# A nanobody against an HTH cro/C1-type domain

The target was an HTH cro/C1-type domain-containing protein, a member of the helix-turn-helix family.

Target sequence: MDGQELRRIRKKLDYNLRDFAEKVGISRAQLSKYEREVTGLSEERVNQIKQKIGLALVSECELHVHFDYL

Starting nanobody: QVQLVETGGGLVQAGGSLRLSCAASGSTSNILIMGWFRQAPGKEREFVATIFLLIDLIYYADSVKGRFTISRDNGKNMVYLQMHSLKPEDTAIYYCAALRYDKGSGRRYFVYWGQGTQVTVSS

Predicted starting complex, target first:
């Protein structure tokens, strides 16, 4: 997942930069840098962002899915 | 509206394999999550596996880890559950589920369920 794909995901979920940054637990400035590809995304950072997106989707929809790690 | 149809269930001996398929049709463009749940007689429906389609994030129940694999095609309209090393305890009706995002100011989500497909594992 690169910065362009991250932006595509954010727009698909109908989030602005501020709200998405809050959901994935990074600053708005850092999110903007990732999406514009000013700063690279490490594999560890990618995994952290994916986990936060998954949690945000579960919390916003009343889909009760029991994950071993949640 | 989303319709989900499961196929691939059947009778198999313990240690055997089956592959379930779920075909989604209708308003599928905003499906974000697809997954499998199962219900054995006299038990509550339990989680088996999910895939978050936008990010390919996959989760499994502990009872199926290492034996079951969820996957999807490139179009996001088909999801599969490959089951190996089946046990009598895996006997259940297996349901496909989908979470669809309804675009709008309310960020509404809808959950759809298939009719289910029977999996029976004999000793």
């Amino acid at each position: 997942m690169d910065g362009q794909e991250l932006r595509r995901i954010r727009k698909k979920l109908d989030y602005n930069l501020r709200d998405f940054a809050e959901k994935v637990g990074i600053s708005r400035a850092q999110l903007s840098k990732y999406e514009r590809e000013v700063t690279g995304l490490s594999e560890e950072r990618v995994n952290q962002i994916k986990q936060k997106i998954g949690l945000a989707l579960v919390s916003e929809c009343e889909l009760h899915v029991h994950f071993d790690y949640l | 509206q989303v319709q989900l149809v499961e196929t691939g269930g059947g009778l198999v001996q313990a240690g055997g394999s089956l592959r379930l398929s779920c075909a989604a049709s209708g308003s599928t463009s905003n499906i974000l999550i697809m997954g499998w749940f199962r219900q054995a007689p006299g038990k509550e429906r339990e989680f088996v596996a999910t895939i978050f389609l936008l990010i390919d994030l996959i989760y499994y129940a502990d009872s199926v880890k290492g034996r079951f694999t969820i996957s999807r095609d490139n179009g996001k309209n088909m999801v599969y559950l490959q089951m190996h090393s089946l046990k009598p305890e895996d006997t259940a009706i297996y349901y496909c589920a989908a979470l669809r995002y309804d675009k709008g100011s309310g960020r509404r989500y809808f959950v759809y369920w298939g009719q289910g497909t029977q999996v029976t594992v004999s000793s």

The site comprised a helix and loop spanning I9 to Y15, a second helix from K50 to C61, and a loop from L63 to D68. Numbering is sequential along each chain, with no antibody scheme applied. All structures and changes in binding were computational predictions, and none was measured. Each round mutated the best design so far, called the parent sequence.

## The CDR loops across both helices

Round 1 combined Y101->D and G104->H in CDR3, and computed binding stayed about level. The tyrosine had packed against and hydrogen-bonded to target D14, whereas aspartate put a like charge beside it. Position 104 made no steady contact either way, and binder R107 lost contacts with target L13 and Y15. These changes did not explain the level result, and the parent sequence was kept.

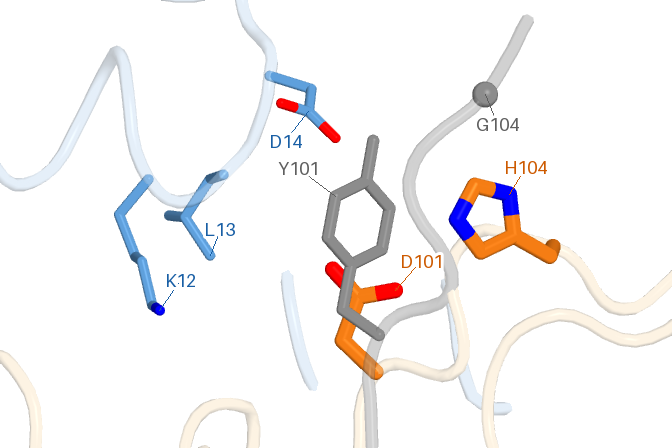
Y101->D and G104->H near target K12, L13 and D14, with old side chains gray, new ones orange and target residues blue. The close-ups each come from a single predicted structure, whose polar contacts are dashed; some don't hold up in repeat predictions, and the text doesn't count them.

With I55->E and L57->Q in CDR2, round 2 underperformed in silico. Binder I55 had packed against target K50 and I53, with a backbone hydrogen bond to K50, while binder L57 only grazed that helix. The variant could not be placed confidently, so any cost of making these side chains polar remained an inference.

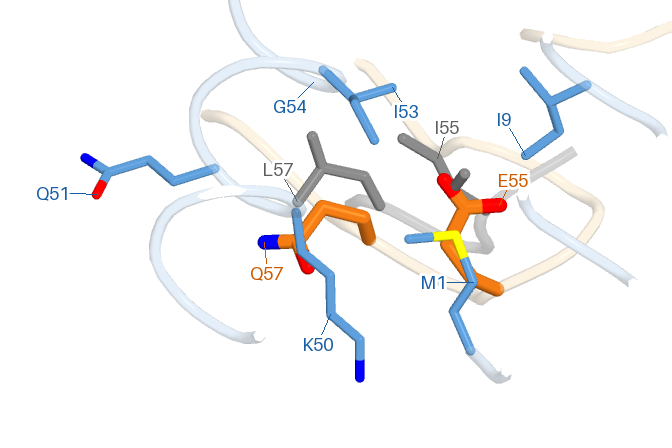
I55->E and L57->Q near target I9, K50, Q51, I53 and G54.

In round 3, L32->F, F52->Y and Y101->A lowered predicted affinity. The original residues had covered target L13, the patch from G54 to F67, and D14, respectively. No reliable pose emerged to distinguish the effects of added bulk in CDR1, a new hydroxyl in CDR2 and a lost ring in CDR3.

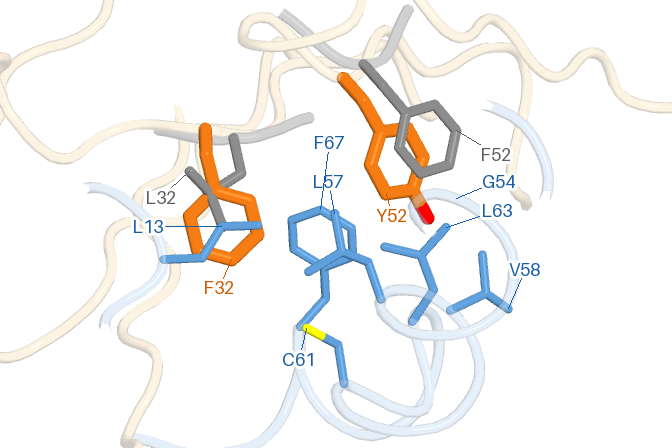
F52->Y and L32->F near target L13, G54, L57, V58 and F67.

Round 4 paired L99->F with K103->Q in CDR3, and computed binding went up. Phenylalanine kept the contact with target C61 and also reached V65. The lysine had hardly met target D14, but glutamine hydrogen-bonded to it and packed against K12. The pose shifted too, moving binder L32 from target L13 to K12, so neither mutation could take sole credit. This variant became the parent sequence.

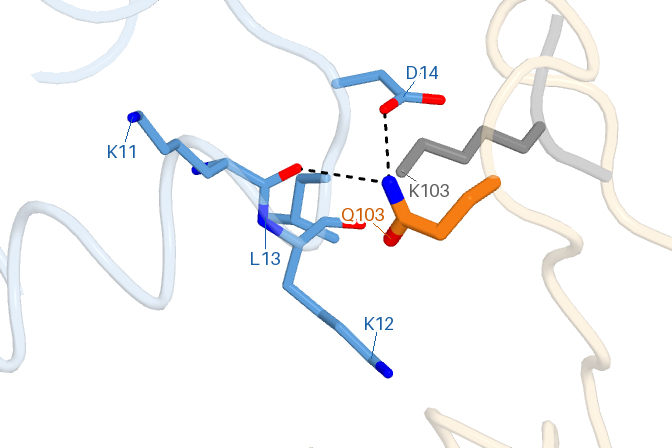
K103->Q near target K11, K12, L13 and D14.

S105->G, alone in round 5, was predicted to impair binding. The serine had only brushed target D14, yet without it the pose moved, and binder F99 and Q103 lost their packing against target V65 and K12. Glycine may have loosened CDR3.

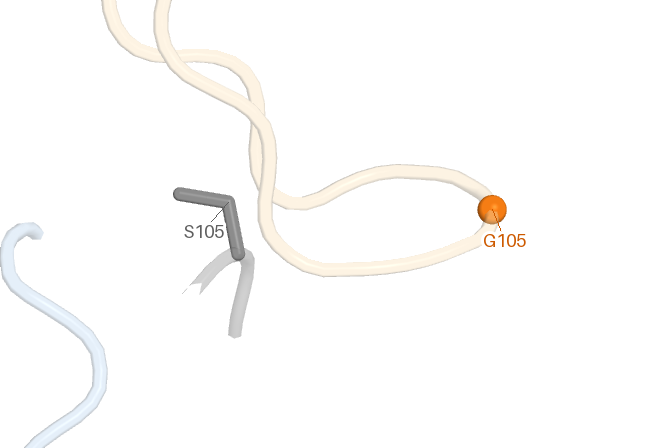
S105->G, with the old binder laid onto the new pose and no target residue close enough to draw.

Round 6 made the single CDR2 mutation F52->I, which outperformed the parent sequence in silico. In the shifted pose, the ring had lain against target I9, L13 and L57, while isoleucine packed against G54. Binder N30 gained a hydrogen bond to target K12, and binder L54 and I55 gained packing on target L13 and K50, although some framework contacts were lost. The smaller side chain probably let its neighbors settle closer. I52 was carried forward.

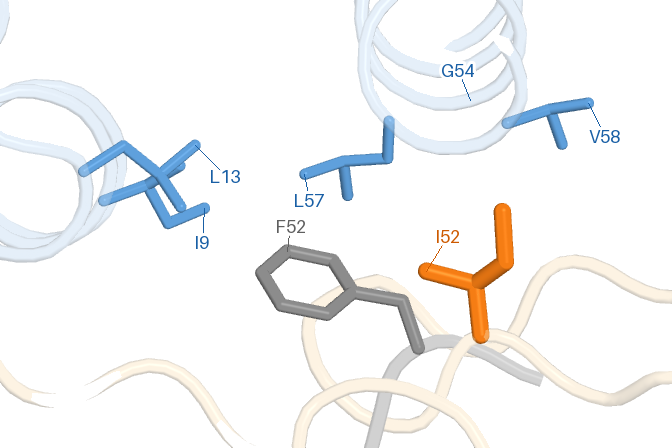
F52->I near target I9, L13, G54, L57 and V58.

## The hydrophobic face and its polar rim

Predicted affinity fell sharply in round 7, with I33->L, L54->F and G104->V. Binder I33 had packed against target L63, binder L54 against I9, K12 and L13, and the backbone of binder G104 had hydrogen-bonded to D14. Altered shape or extra bulk may have disturbed the fit, but no dependable pose was available to show where.

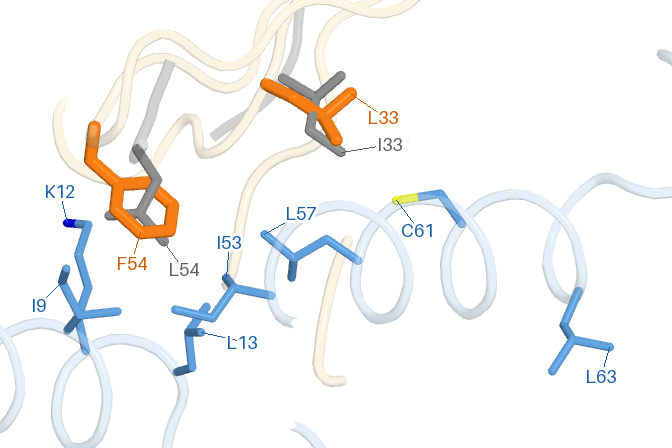
L54->F and I33->L near target I9, K12, L13, L57 and L63.

Round 8 introduced I52->F and Y101->F and ranked far lower. The restored ring at 52 touched target G54 and L57, but binder L54 lost target L13. Without its hydroxyl, residue 101 exchanged its contacts with target D14 for packing on L57, and the bond from binder G104 to D14 vanished. Reversing round 6 plausibly contributed, though the two effects were not separated.

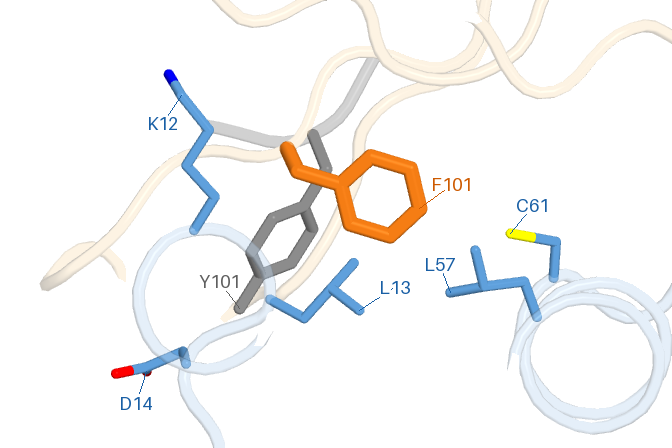
Y101->F near target K12, L13, D14, L57 and C61.

Computed binding went down with F99->V and G104->D in round 9. Valine still packed against target C61 and L63, though with a smaller surface. Residue 104 lost its backbone bond to target D14, perhaps because aspartate brought a like charge or restricted the loop. Binder L32 and Y59 also lost packing.

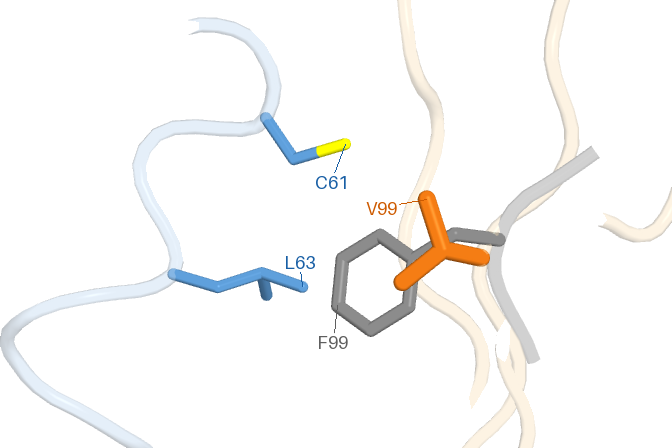
F99->V near target C61 and L63.

Round 10, with Y59->F, R107->T and Y109->T, underperformed by a wide margin in silico. In CDR3, R107 had formed a salt bridge with target E60, hydrogen-bonded to the L13 backbone and to Y15, and packed against Y15. Threonine, short and uncharged, scarcely reached E60. Residue 109 lost its hydrogen bond to target E60 and kept only its packing on C61, while F59 in CDR2 held target G54 but lost V58. Dismantling the network around E60 was a likely cause.

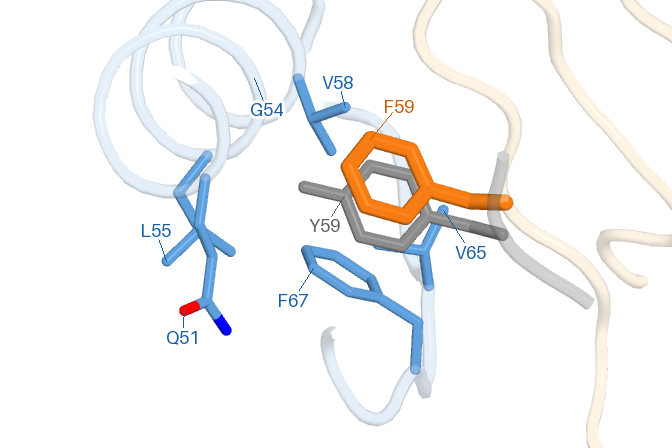
Y59->F near target G54, V58, V65 and F67.

L32->S, Y59->N and Y109->G were predicted to impair binding severely in round 11. Together they removed large side chains that had rested on target K12, on G54 and V58, and on L57, E60 and C61. The binder's placement became uncertain, so the loss could not be traced to one position.

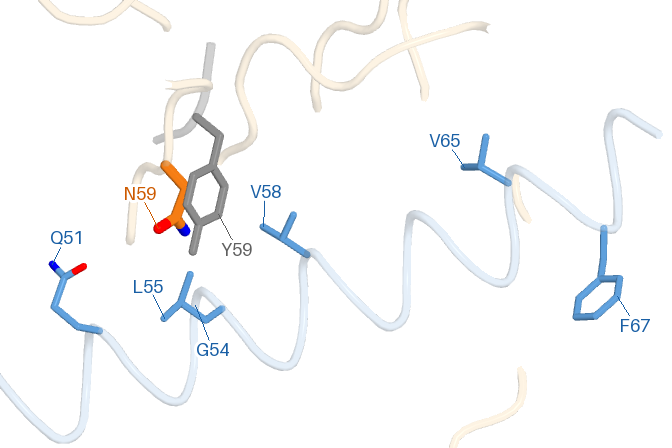
Y59->N near target G54, V58, V65 and F67.

## The CDR3 tip and the edges of the site

Round 12 brought Q103->R and G104->E, and predicted affinity fell. Glutamine had hydrogen-bonded to the target's K11 backbone and packed against K12. Arginine only skimmed target D14 despite their opposite charges, and residue 104 again lost its backbone bond. Complementary charge apparently did not make up for the lost fit.

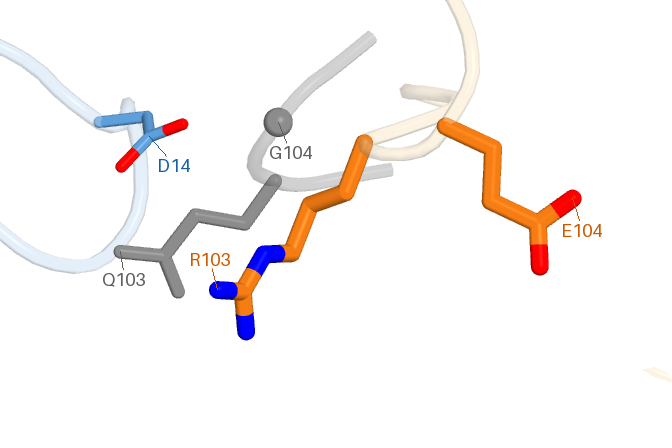
Q103->R and G104->E near target D14, with the old binder laid onto the new pose.

The lone CDR2 mutation of round 13, L57->N, ranked lower. Leucine had lightly touched target K50, Q51 and G54, and asparagine still grazed K50 and Q51. So small a change in contacts did not account for the result.

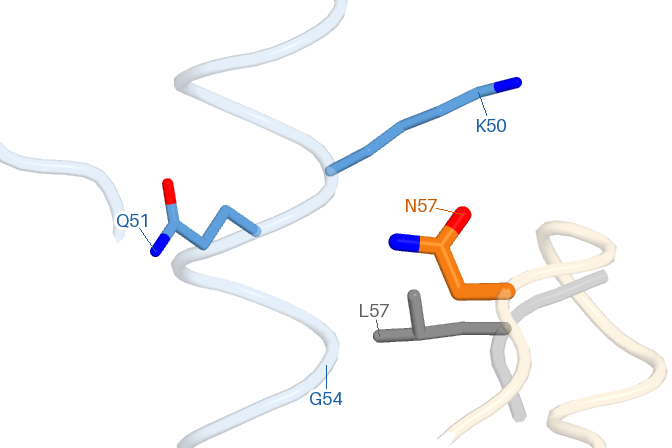
Binder L57->N near target K50, Q51 and G54.

In round 14, G104->H by itself lowered computed binding. The backbone bond to target D14 disappeared, and neighboring binder Q103 released target K11 and K12. Glycine probably allowed a loop shape that supported these contacts. Histidine had been tolerated alongside Y101->D in round 1, when G104 had no such bond to lose.

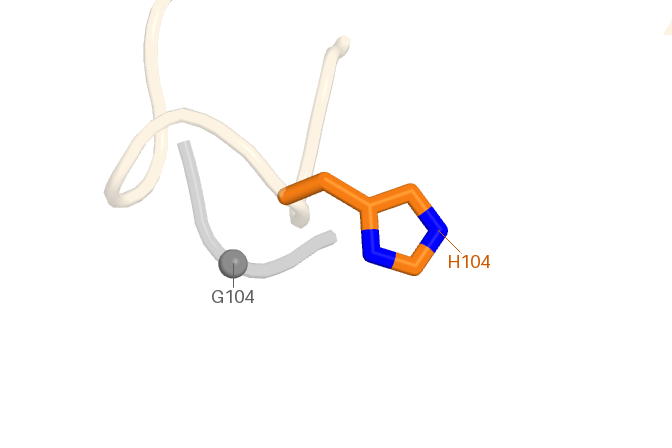
G104->H, with the old binder laid onto the new pose and no target residue near enough to draw.

Round 15 combined N30->K, L54->V and S105->V and underperformed in silico. Lysine lost the hydrogen bond that binder N30 had made to target K12, a residue of like charge. The shorter valine at 54 kept target I9 but no longer reached K12 or L13, and residue 105 lost its faint contact with D14. Thinner coverage of this helix may explain the decline.

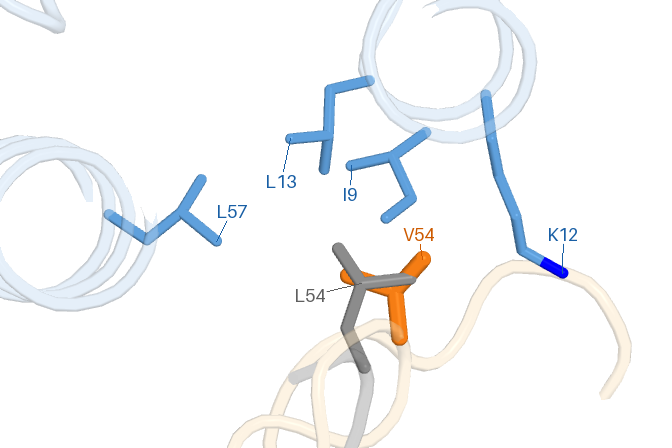
L54->V near target I9, K12, L13 and L57.

## The binder's contacts from L13 to F67 of the target

With L32->M, Y59->G and Y101->L in round 16, predicted affinity rose. Flexible methionine covered both target K12 and L13, where leucine had covered only K12. Leucine at 101 kept target L13 and gave up D14, so that hydrogen bond was dispensable in this combination. Glycine at 59 surrendered packing on target G54 and V58, while binder I33 gained target L57 and V58, and binder T50 gained V65. Removing the ring may have allowed a closer approach, but no mutation was isolated. All three entered the parent sequence.

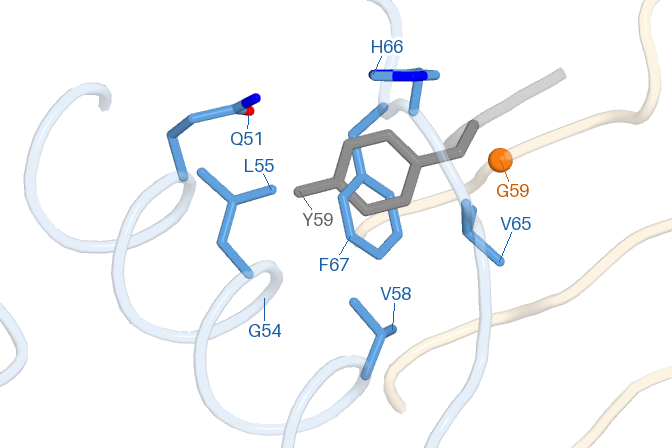
Y59->G near target G54, V58, V65, H66 and F67.

Round 17 made G59->Y and R107->N, and computed binding dropped steeply. The tyrosine packed against target G54, V58 and F67, but binder I33 lost target V58 and binder T50 lost V65. Asparagine retained only glancing contacts in place of the arginine's salt bridge and hydrogen bonds. Either mutation could have contributed, and both were discarded.

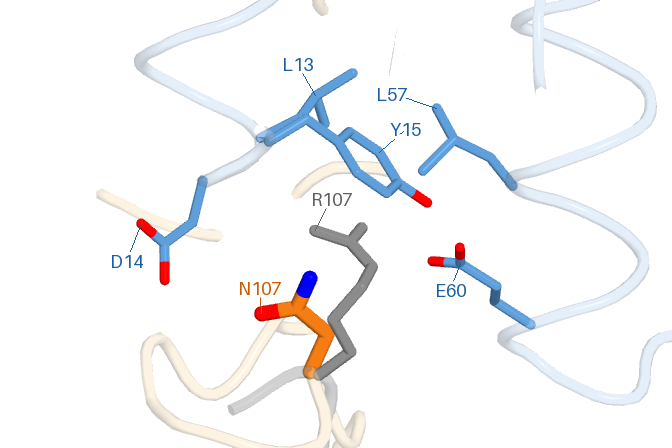
R107->N near target L13, D14, Y15, L57 and E60.

## The interface as a whole

The best design came from round 16 and carried L32->M, F52->I, Y59->G, L99->F, Y101->L and K103->Q. It ranked far higher than the starting nanobody, with moderate confidence in its predicted interface.

Final sequence: QVQLVETGGGLVQAGGSLRLSCAASGSTSNIMIMGWFRQAPGKEREFVATIILLIDLIGYADSVKGRFTISRDNGKNMVYLQMHSLKPEDTAIYYCAAFRLDQGSGRRYFVYWGQGTQVTVSS

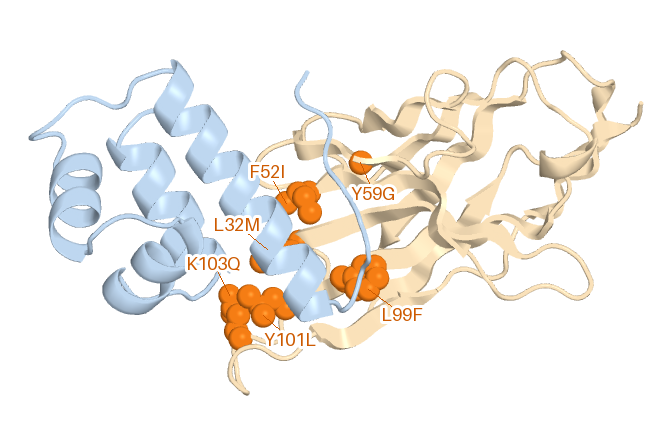
The whole final complex, with the target pale blue, the binder pale orange and side chains that differ from the start as orange spheres.

The predictions favored nonpolar coverage of the target's hydrophobic face. Binder M32, L54 and L101 covered target L13, and binder I55 met I9 and I53. Binder I33 and F99 covered the stretch from target L57 to L63, binder F47 and T50 met V65, and binder I52 and L57 met F67. More bulk was not always preferred, since isoleucine outranked phenylalanine at 52 in a direct comparison.

At the rim, the predictions favored polar groups with the right reach: binder N30 for target K12, R107 for Y15, E60 and the nearby backbone, and Y109 for E60. Framework K65 added a salt bridge to target D68. Every variant that shortened R107 or Y109 ranked far lower, although each carried other mutations too.

Single mutations argued against histidine at binder position 104, glycine at 105 and asparagine at 57. Combined mutations cautioned, less firmly, against other replacements of G104, polar residues at 55 and resizing L54. Even positions with little direct contact with the target affected predicted binding.